The surface covered by the binder was mostly helical, a stretch of nonpolar side chains and short loops bordered by lysines and glutamates. It belonged to a transposase/invertase of the TIGR01784 family from Anaeroplasma bactoclasticum, and the sequence used may be one domain of that protein.

Target: MVQYTEEERKMLERYELERDARNKAELEYYTLLNAAKKEGHEEGKAEIIKSMHDFGMSIEEIAKVCKLDIDYIKEVLK

Starting binder: SEEEEEEEEEEFEEAVNLMANHIKKVMKKMPPEVRKIAKKMMKKFKKFAKKEDLEDVILLFVAIMKKLKKLAAEEEANQ

This is the structural model for those sequences.
């Protein structure tokens, strides 16, 4: 077991905190993406359409983005 | 075919542009602190869209919009 001086221990601790903060920011982005994928897989098409419309996207914009029929989107939004 | 691939790339780029433009439009109505976050998310969104499938890009877009809406509501509640 290697023993470190107090100064070395503080430097290692600071490095780990900085590394962990950087990794946390990246992890937060991938966590957001993974949650979105999980929500999208099961009941996701209808939920996605409703969310996009709630955000203010038009039915035509949603159809172009999602490659879906306008009539289908209208049915979902009823 | 090569013609089919060109059409898919054009449709893909149009879809990404529609989503990015929508983020840009919506963030103008948001508090300044949330707008700053939205600009960062939009930059990362555009980078992500260049290397991922449209389905994943749509999912990220929805996630970004949900996050921004929540942050905007929280910021307004503090005022």
């Amino acid at each position: 077991m290697v023993q470190y001086t107090e100064e070395e221990r503080k430097m290692l601790e600071r490095y780990e905190l900085e590394r962990d903060a950087r990794n946390k920011a990246e992890l937060e982005y991938y966590t957001l993406l993974n949650a979105a994928k999980k929500e999208g897989h099961e009941e996701g098409k209808a939920e996605i359409i409703k969310s996009m419309h709630d955000f203010g996207m038009s039915i035509e914009e949603i159809a172009k983005v999602c490659k879906l029929d306008i009539d289908y989107i209208k049915e979902v939004l009823k | 075919s090569e013609e089919e691939e060109e059409e898919e790339e054009e449709e893909f780029e149009e879809a990404v542009n529609l989503m990015a433009n929508h983020i840009k439009k919506v963030m103008k109505k948001m508090p300044p602190e949330v707008r700053k976050i939205a600009k960062k998310m939009m930059k990362k969104f555009k980078k992500f869209a260049k290397k991922e499938d449209l389905e994943d890009v749509i999912l990220l877009f929805v996630a970004i919009m949900k996050k921004l809406k929540k942050l905007a509501a929280e910021e307004e509640a503090n005022q």

In this 79-residue minibinder, helix 1 lay against target F55, M57 and V65 and formed salt bridges with target K64 and K67. Helix 2 touched target Y29 and L33, while helix 3 spanned the surface from target L32 to C66. Structures and effects alike were computed by comparing modelled interfaces, and none was measured. Each binder mutant was made from the best design so far, the baseline, and judged against it.

L18F/F45Y/L59Y was predicted to impair binding severely. Binder L18 had rested on target K64 and V65, L59 had met target A36, K37 and I48, and F45 had only grazed target Y29. The larger rings may have crowded the interface, but the mutant could not be placed reliably enough to tell.

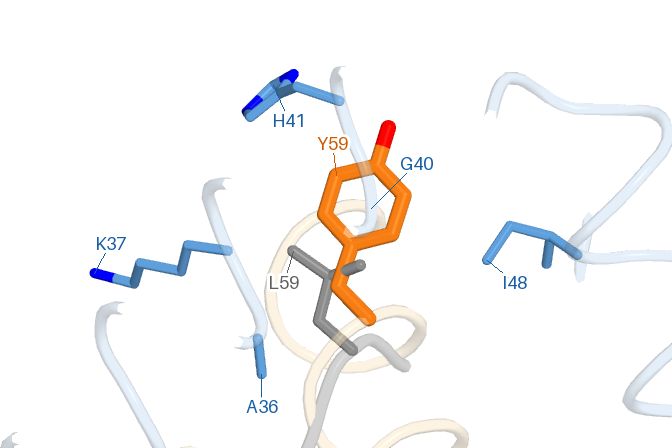
L59Y beside target A36, K37, G40, H41 and I48, with the old side chain gray, the new one orange and target residues blue. Throughout, dashed lines are the polar contacts of just the one model drawn; some don't hold up in repeat predictions, and the text doesn't count them.

For H22N/K47E/K69M, predicted binding was stronger, and this mutant became the baseline. In helix 1, the smaller asparagine kept histidine's hydrogen bond to the target F55 backbone and its contact with target M57, but no longer packed against target F55 and G56. In helix 3, methionine settled on target F55, whereas lysine had only brushed target D54. A flexible nonpolar chain suits an aromatic face, which may explain the gain. Binder position 47 made no steady contact.

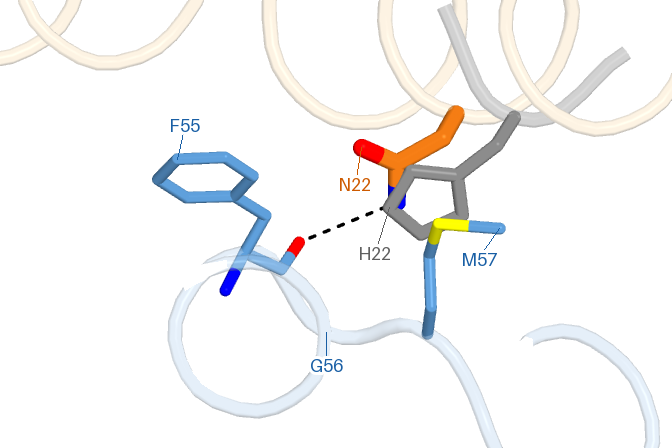
H22N with target F55, G56 and M57.

L18I/K25R/K70R was predicted to improve binding further and was carried forward. Isoleucine retained leucine's contacts with target E61, K64 and V65, and binder position 70 stayed off the interface. Binder R25, unlike the lysine, lay against target G56 and hydrogen-bonded to the target F55 backbone, while binder N22 lost its bond to that backbone. Arginine's long reach and multiple donors plausibly suited this site, although its effect was not isolated.

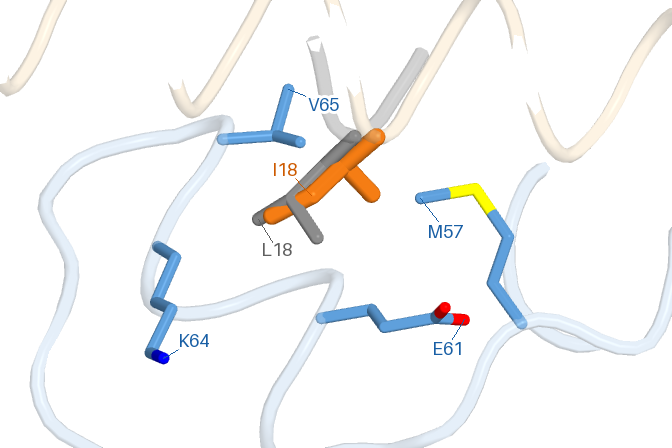
L18I with target M57, E61, K64 and V65.

Predicted binding weakened with I58L/F61M, both in helix 3. Leucine still met target V65 and C66. Methionine kept the phenylalanine's contacts with target M52 and M57 but lost target F55, suggesting that a slender chain covered this patch less well than a ring.

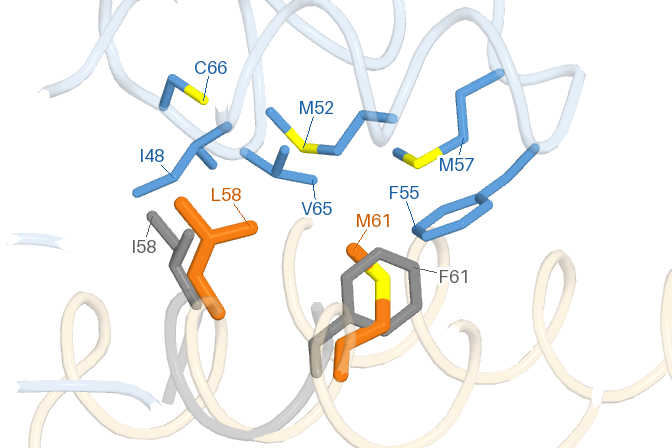
I58L/F61M with target I48, M52, F55, M57, V65 and C66.

K40R/L59F/F61L gave much weaker predicted binding. Binder position 40, in helix 2, lost a backbone hydrogen bond with target Y29, and position 59 moved from target K37 to A36, G40 and I48. Leucine at binder position 61 had no steady partner, so the new packing apparently could not replace that on target M52, F55 and M57.

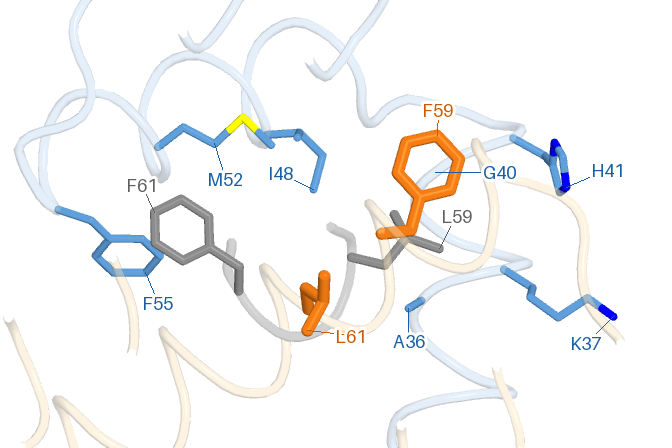
L59F/F61L with target A36, K37, G40, H41, I48, M52 and F55.

R25Q/K40W/V62L was predicted to impair binding. Tryptophan exchanged the hydrogen bond with target Y29 for packing on target A25 and E26, and leucine in helix 3 added target I48 to valine's contact with target F55. The shorter glutamine, however, lost both the bond to the target F55 backbone and the contact with target G56, which may have outweighed these additions.

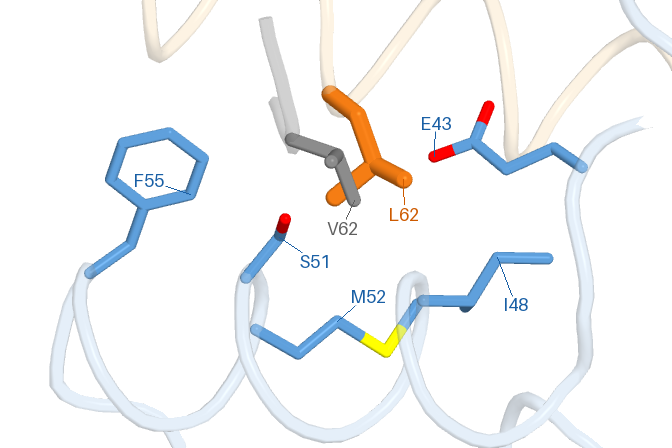
V62L with target E43, I48, S51, M52 and F55.

With A15E/F61K, predicted binding fell sharply. Binder A15 had faced target V65, and F61 had covered target M52, F55 and M57. No dependable arrangement emerged for the mutant, but both mutations put charges at nonpolar contacts, where shedding water would probably be costly.

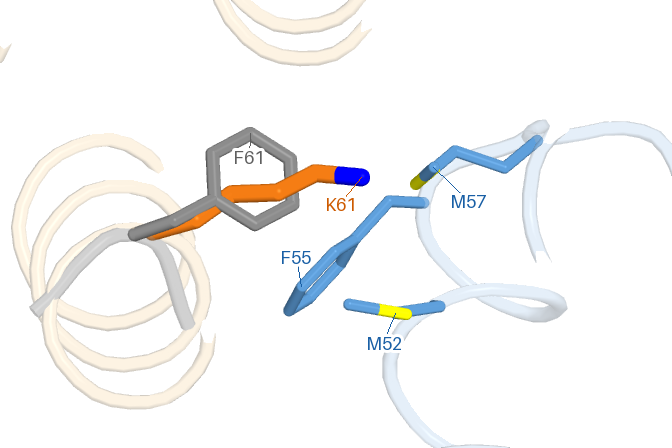
F61K, laid onto the earlier design's pose, with target M52, F55 and M57.

M41E/A63K strengthened predicted binding and became the baseline. Binder M41, in helix 2, had packed against target Y29 and made a backbone hydrogen bond with it, while A63 in helix 3 had touched target L32. Neither charged replacement kept a steady contact. Binder K40, K44 and F48 also released target Y29 or L33, and binder I58 gained target I48. The contacts did not readily explain the improvement, though they suggested that the patch around target Y29 was dispensable.

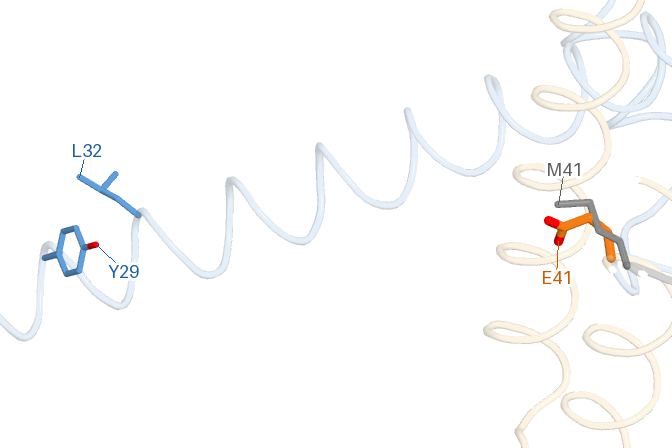
M41E with target Y29 and L32.

R25K/L54F/M65I was predicted to impair binding greatly. Lysine lost arginine's hydrogen bond to the target F55 backbone despite keeping its charge. In helix 3, position 54 switched from target K67 to V65, and position 65 added target S51 and M52 to F55. The binder shifted, pulling its I58 off target I48 and C66 and its V62 off target F55. The new shapes may have gained local contacts at the expense of overall fit.

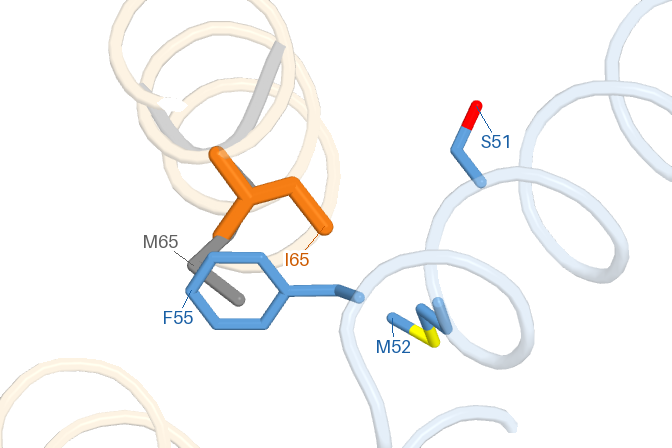
M65I with target S51, M52 and F55, the old binder laid onto the new pose.

Predicted binding was also far weaker for V26I/F61Y/K66P. Binder position 26 still only skimmed target F55, and proline at 66 still packed against it. Tyrosine kept target M52 and M57 but lost F55, and as the binder moved, its R25 lost the backbone hydrogen bond. A hydroxyl on a nonpolar patch could have been responsible, as could a proline interrupting helix 3.

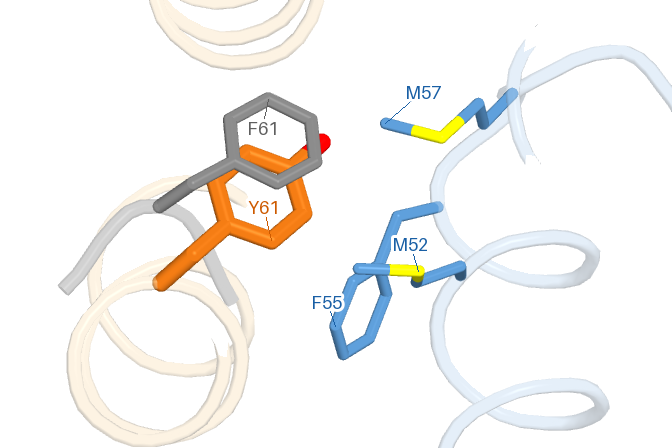
F61Y with target M52, F55 and M57.

E6A/E75V left predicted binding essentially unchanged, and the baseline was kept. These positions, near the binder's two ends, made no steady target contact with or without their charges.

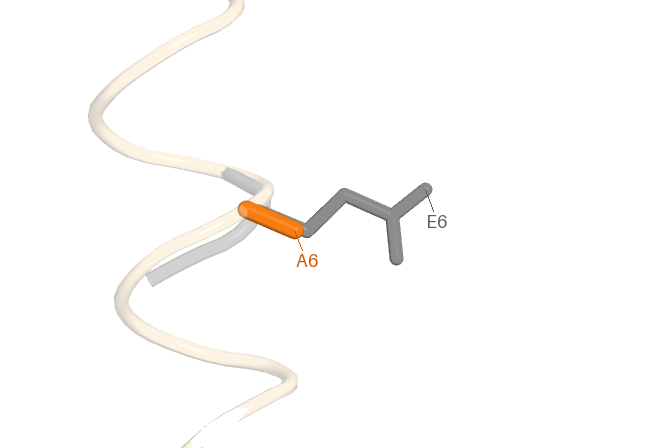
E6A, with the old binder laid onto the new pose and no target residue near enough to draw.

A15W/I18M/F61L brought a large loss of predicted binding. Binder A15 and I18 had shared target V65, with I18 also meeting target E61 and K64, and F61 had covered the patch around target F55. The mutant's placement was too uncertain to read contacts from. Tryptophan may have been too bulky for alanine's place, and leucine too small for phenylalanine's.

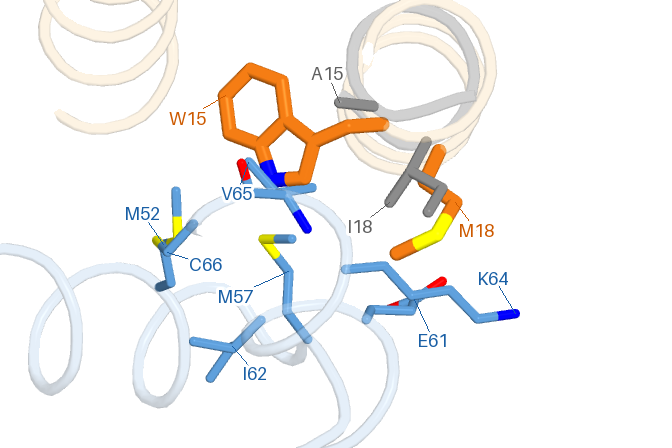
I18M/A15W, laid onto the earlier design's pose, with target M52, M57, E61, I62, K64, V65 and C66.

N17E/E76R made little difference to predicted binding and was not retained. Neither position, in helices 1 and 3 respectively, engaged the target steadily before or after, so the altered charges had no direct partner.

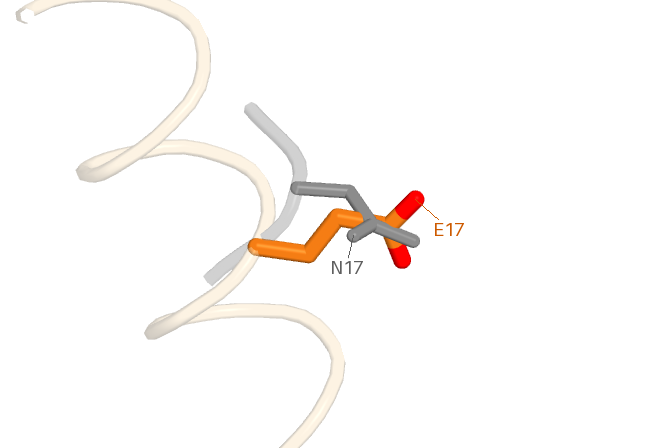
N17E, with no target residue close enough to show.

For E11M/L54P, predicted binding was weaker. Both original side chains had engaged target K67, glutamate through a salt bridge and leucine through packing, presumably on the lysine's hydrocarbon stem. Neither replacement did so, and binder I58 lost target I48 and C66. A restored salt bridge between binder D56 and target K37 apparently did not compensate.

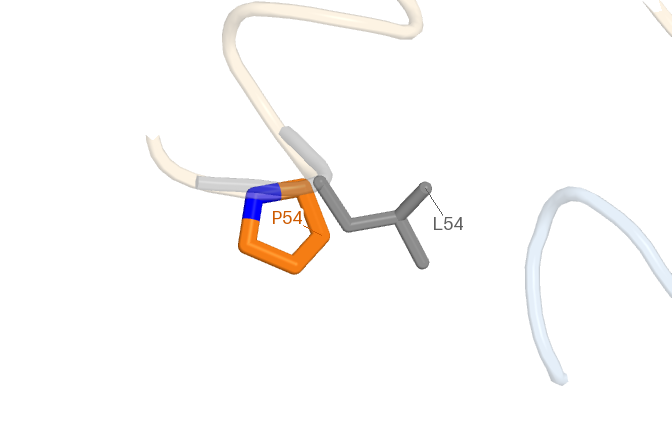
L54P, with the old binder laid onto the new pose and no target residue within drawing range.

R25E/F61W was predicted to impair binding substantially. Glutamate, which cannot normally donate a hydrogen bond, lost the link to the target F55 backbone, although binder N22 regained one. Tryptophan still touched target M52, F55 and M57, but binder V62 left target F55 and binder L54 left target K67. The larger ring may have displaced its neighbours, though the loss of arginine could equally have mattered.

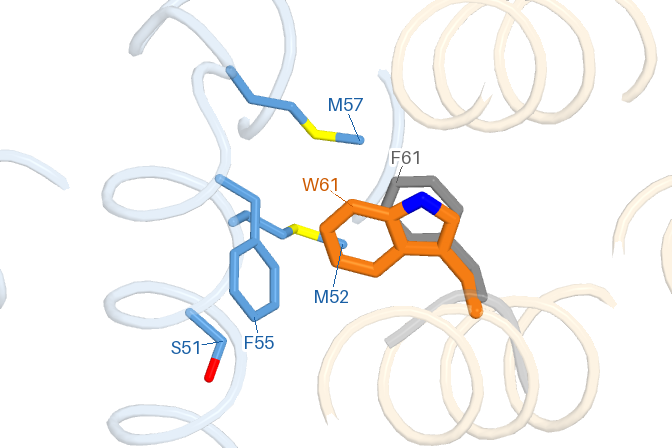
F61W with target S51, M52, F55 and M57.

Predicted binding stayed about the same with E2S/D53P, which was set aside. Binder position 2, at the start of helix 1, and position 53, in the loop before helix 3, had no steady target partner in either form.

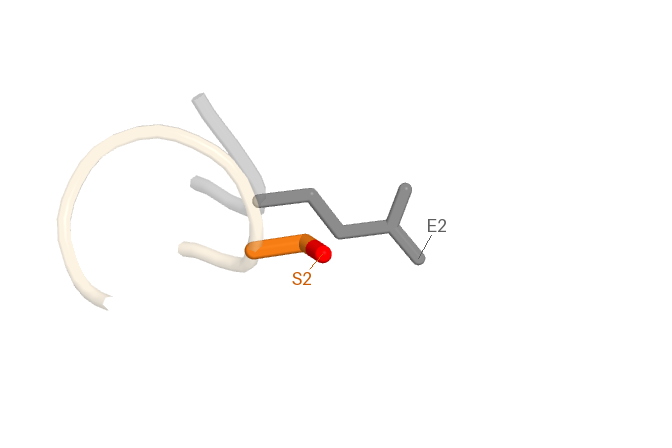
E2S, with no target residue nearby to draw.

M42L/E55L/E76K had no appreciable effect on predicted binding, so the baseline stood. Binder E55, early in helix 3, had only grazed target H41, and leucine made no lasting contact. Binder positions 42 and 76 remained clear of the interface.

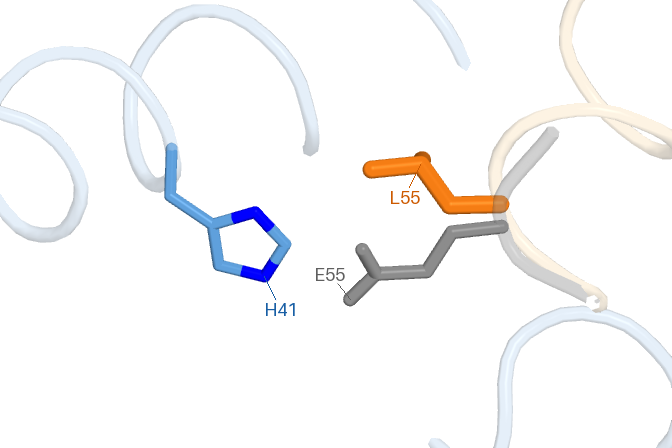
E55L with target H41.

N22H/M69K, which restored two starting residues, weakened predicted binding. Histidine again hydrogen-bonded to the target F55 backbone and packed against target F55 and G56 as well as M57, but binder R25 lost its bond, as though the two competed. Lysine traded methionine's packing on target F55 for a salt bridge with target D54. The result favored the asparagine and methionine as a pair without separating their contributions.

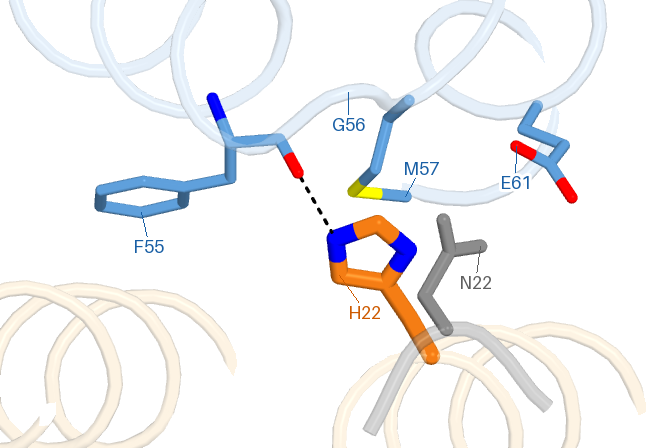
N22H with target F55, G56, M57 and E61.

F12K/K44A/D56P was roughly neutral for predicted binding and was not adopted. None of these positions, one in each helix, contacted the target steadily before or after. The binder nonetheless shifted, its L54 leaving target K67 and its I58 leaving target C66, so those contacts were apparently not essential.

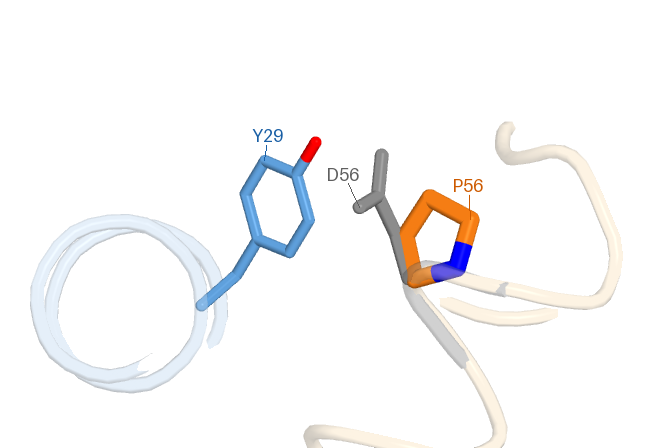
D56P with target Y29, the old binder laid onto the new pose.

The best design was therefore the baseline carrying L18I/H22N/K25R/M41E/K47E/A63K/K69M/K70R. Its interface was modelled with confidence, and its predicted binding was far stronger than that of the start.

Final binder: SEEEEEEEEEEFEEAVNIMANNIKRVMKKMPPEVRKIAKKEMKKFKEFAKKEDLEDVILLFVKIMKKLMRLAAEEEANQ

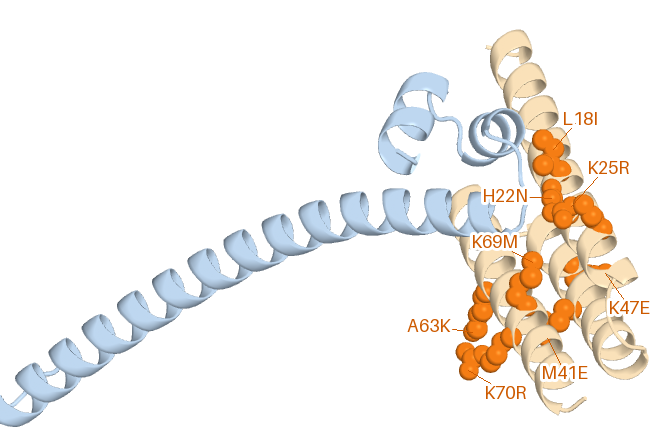
The final complex, with the target pale blue, the binder pale orange and side chains that differ from the start as orange spheres.

The predictions favored a compact interface, built from helices 1 and 3, on the nonpolar surface around target F55 and V65. Binder F61 covered target M52, F55 and M57, and every mutant replacing it had weaker predicted binding, although each also carried other mutations. Binder V62, M65, M69 and K66 surrounded target F55 with aliphatic groups. A small A15 and the nonpolar I18 and M19 met target V65, as did binder I58, which also reached target I48 and C66.

At the polar margins, the predictions favored arginine at binder position 25 to bond with the target F55 backbone, a modest asparagine at 22 beside it, and glutamates at 11 and 14 facing target K67 and K64. They argued against charge or bulk at position 15, other side chains at 25 and 61, and possibly proline at the contacting positions 54 and 66. Contacts around target Y29 appeared unnecessary, and mutants confined to positions outside the interface offered no predicted gain.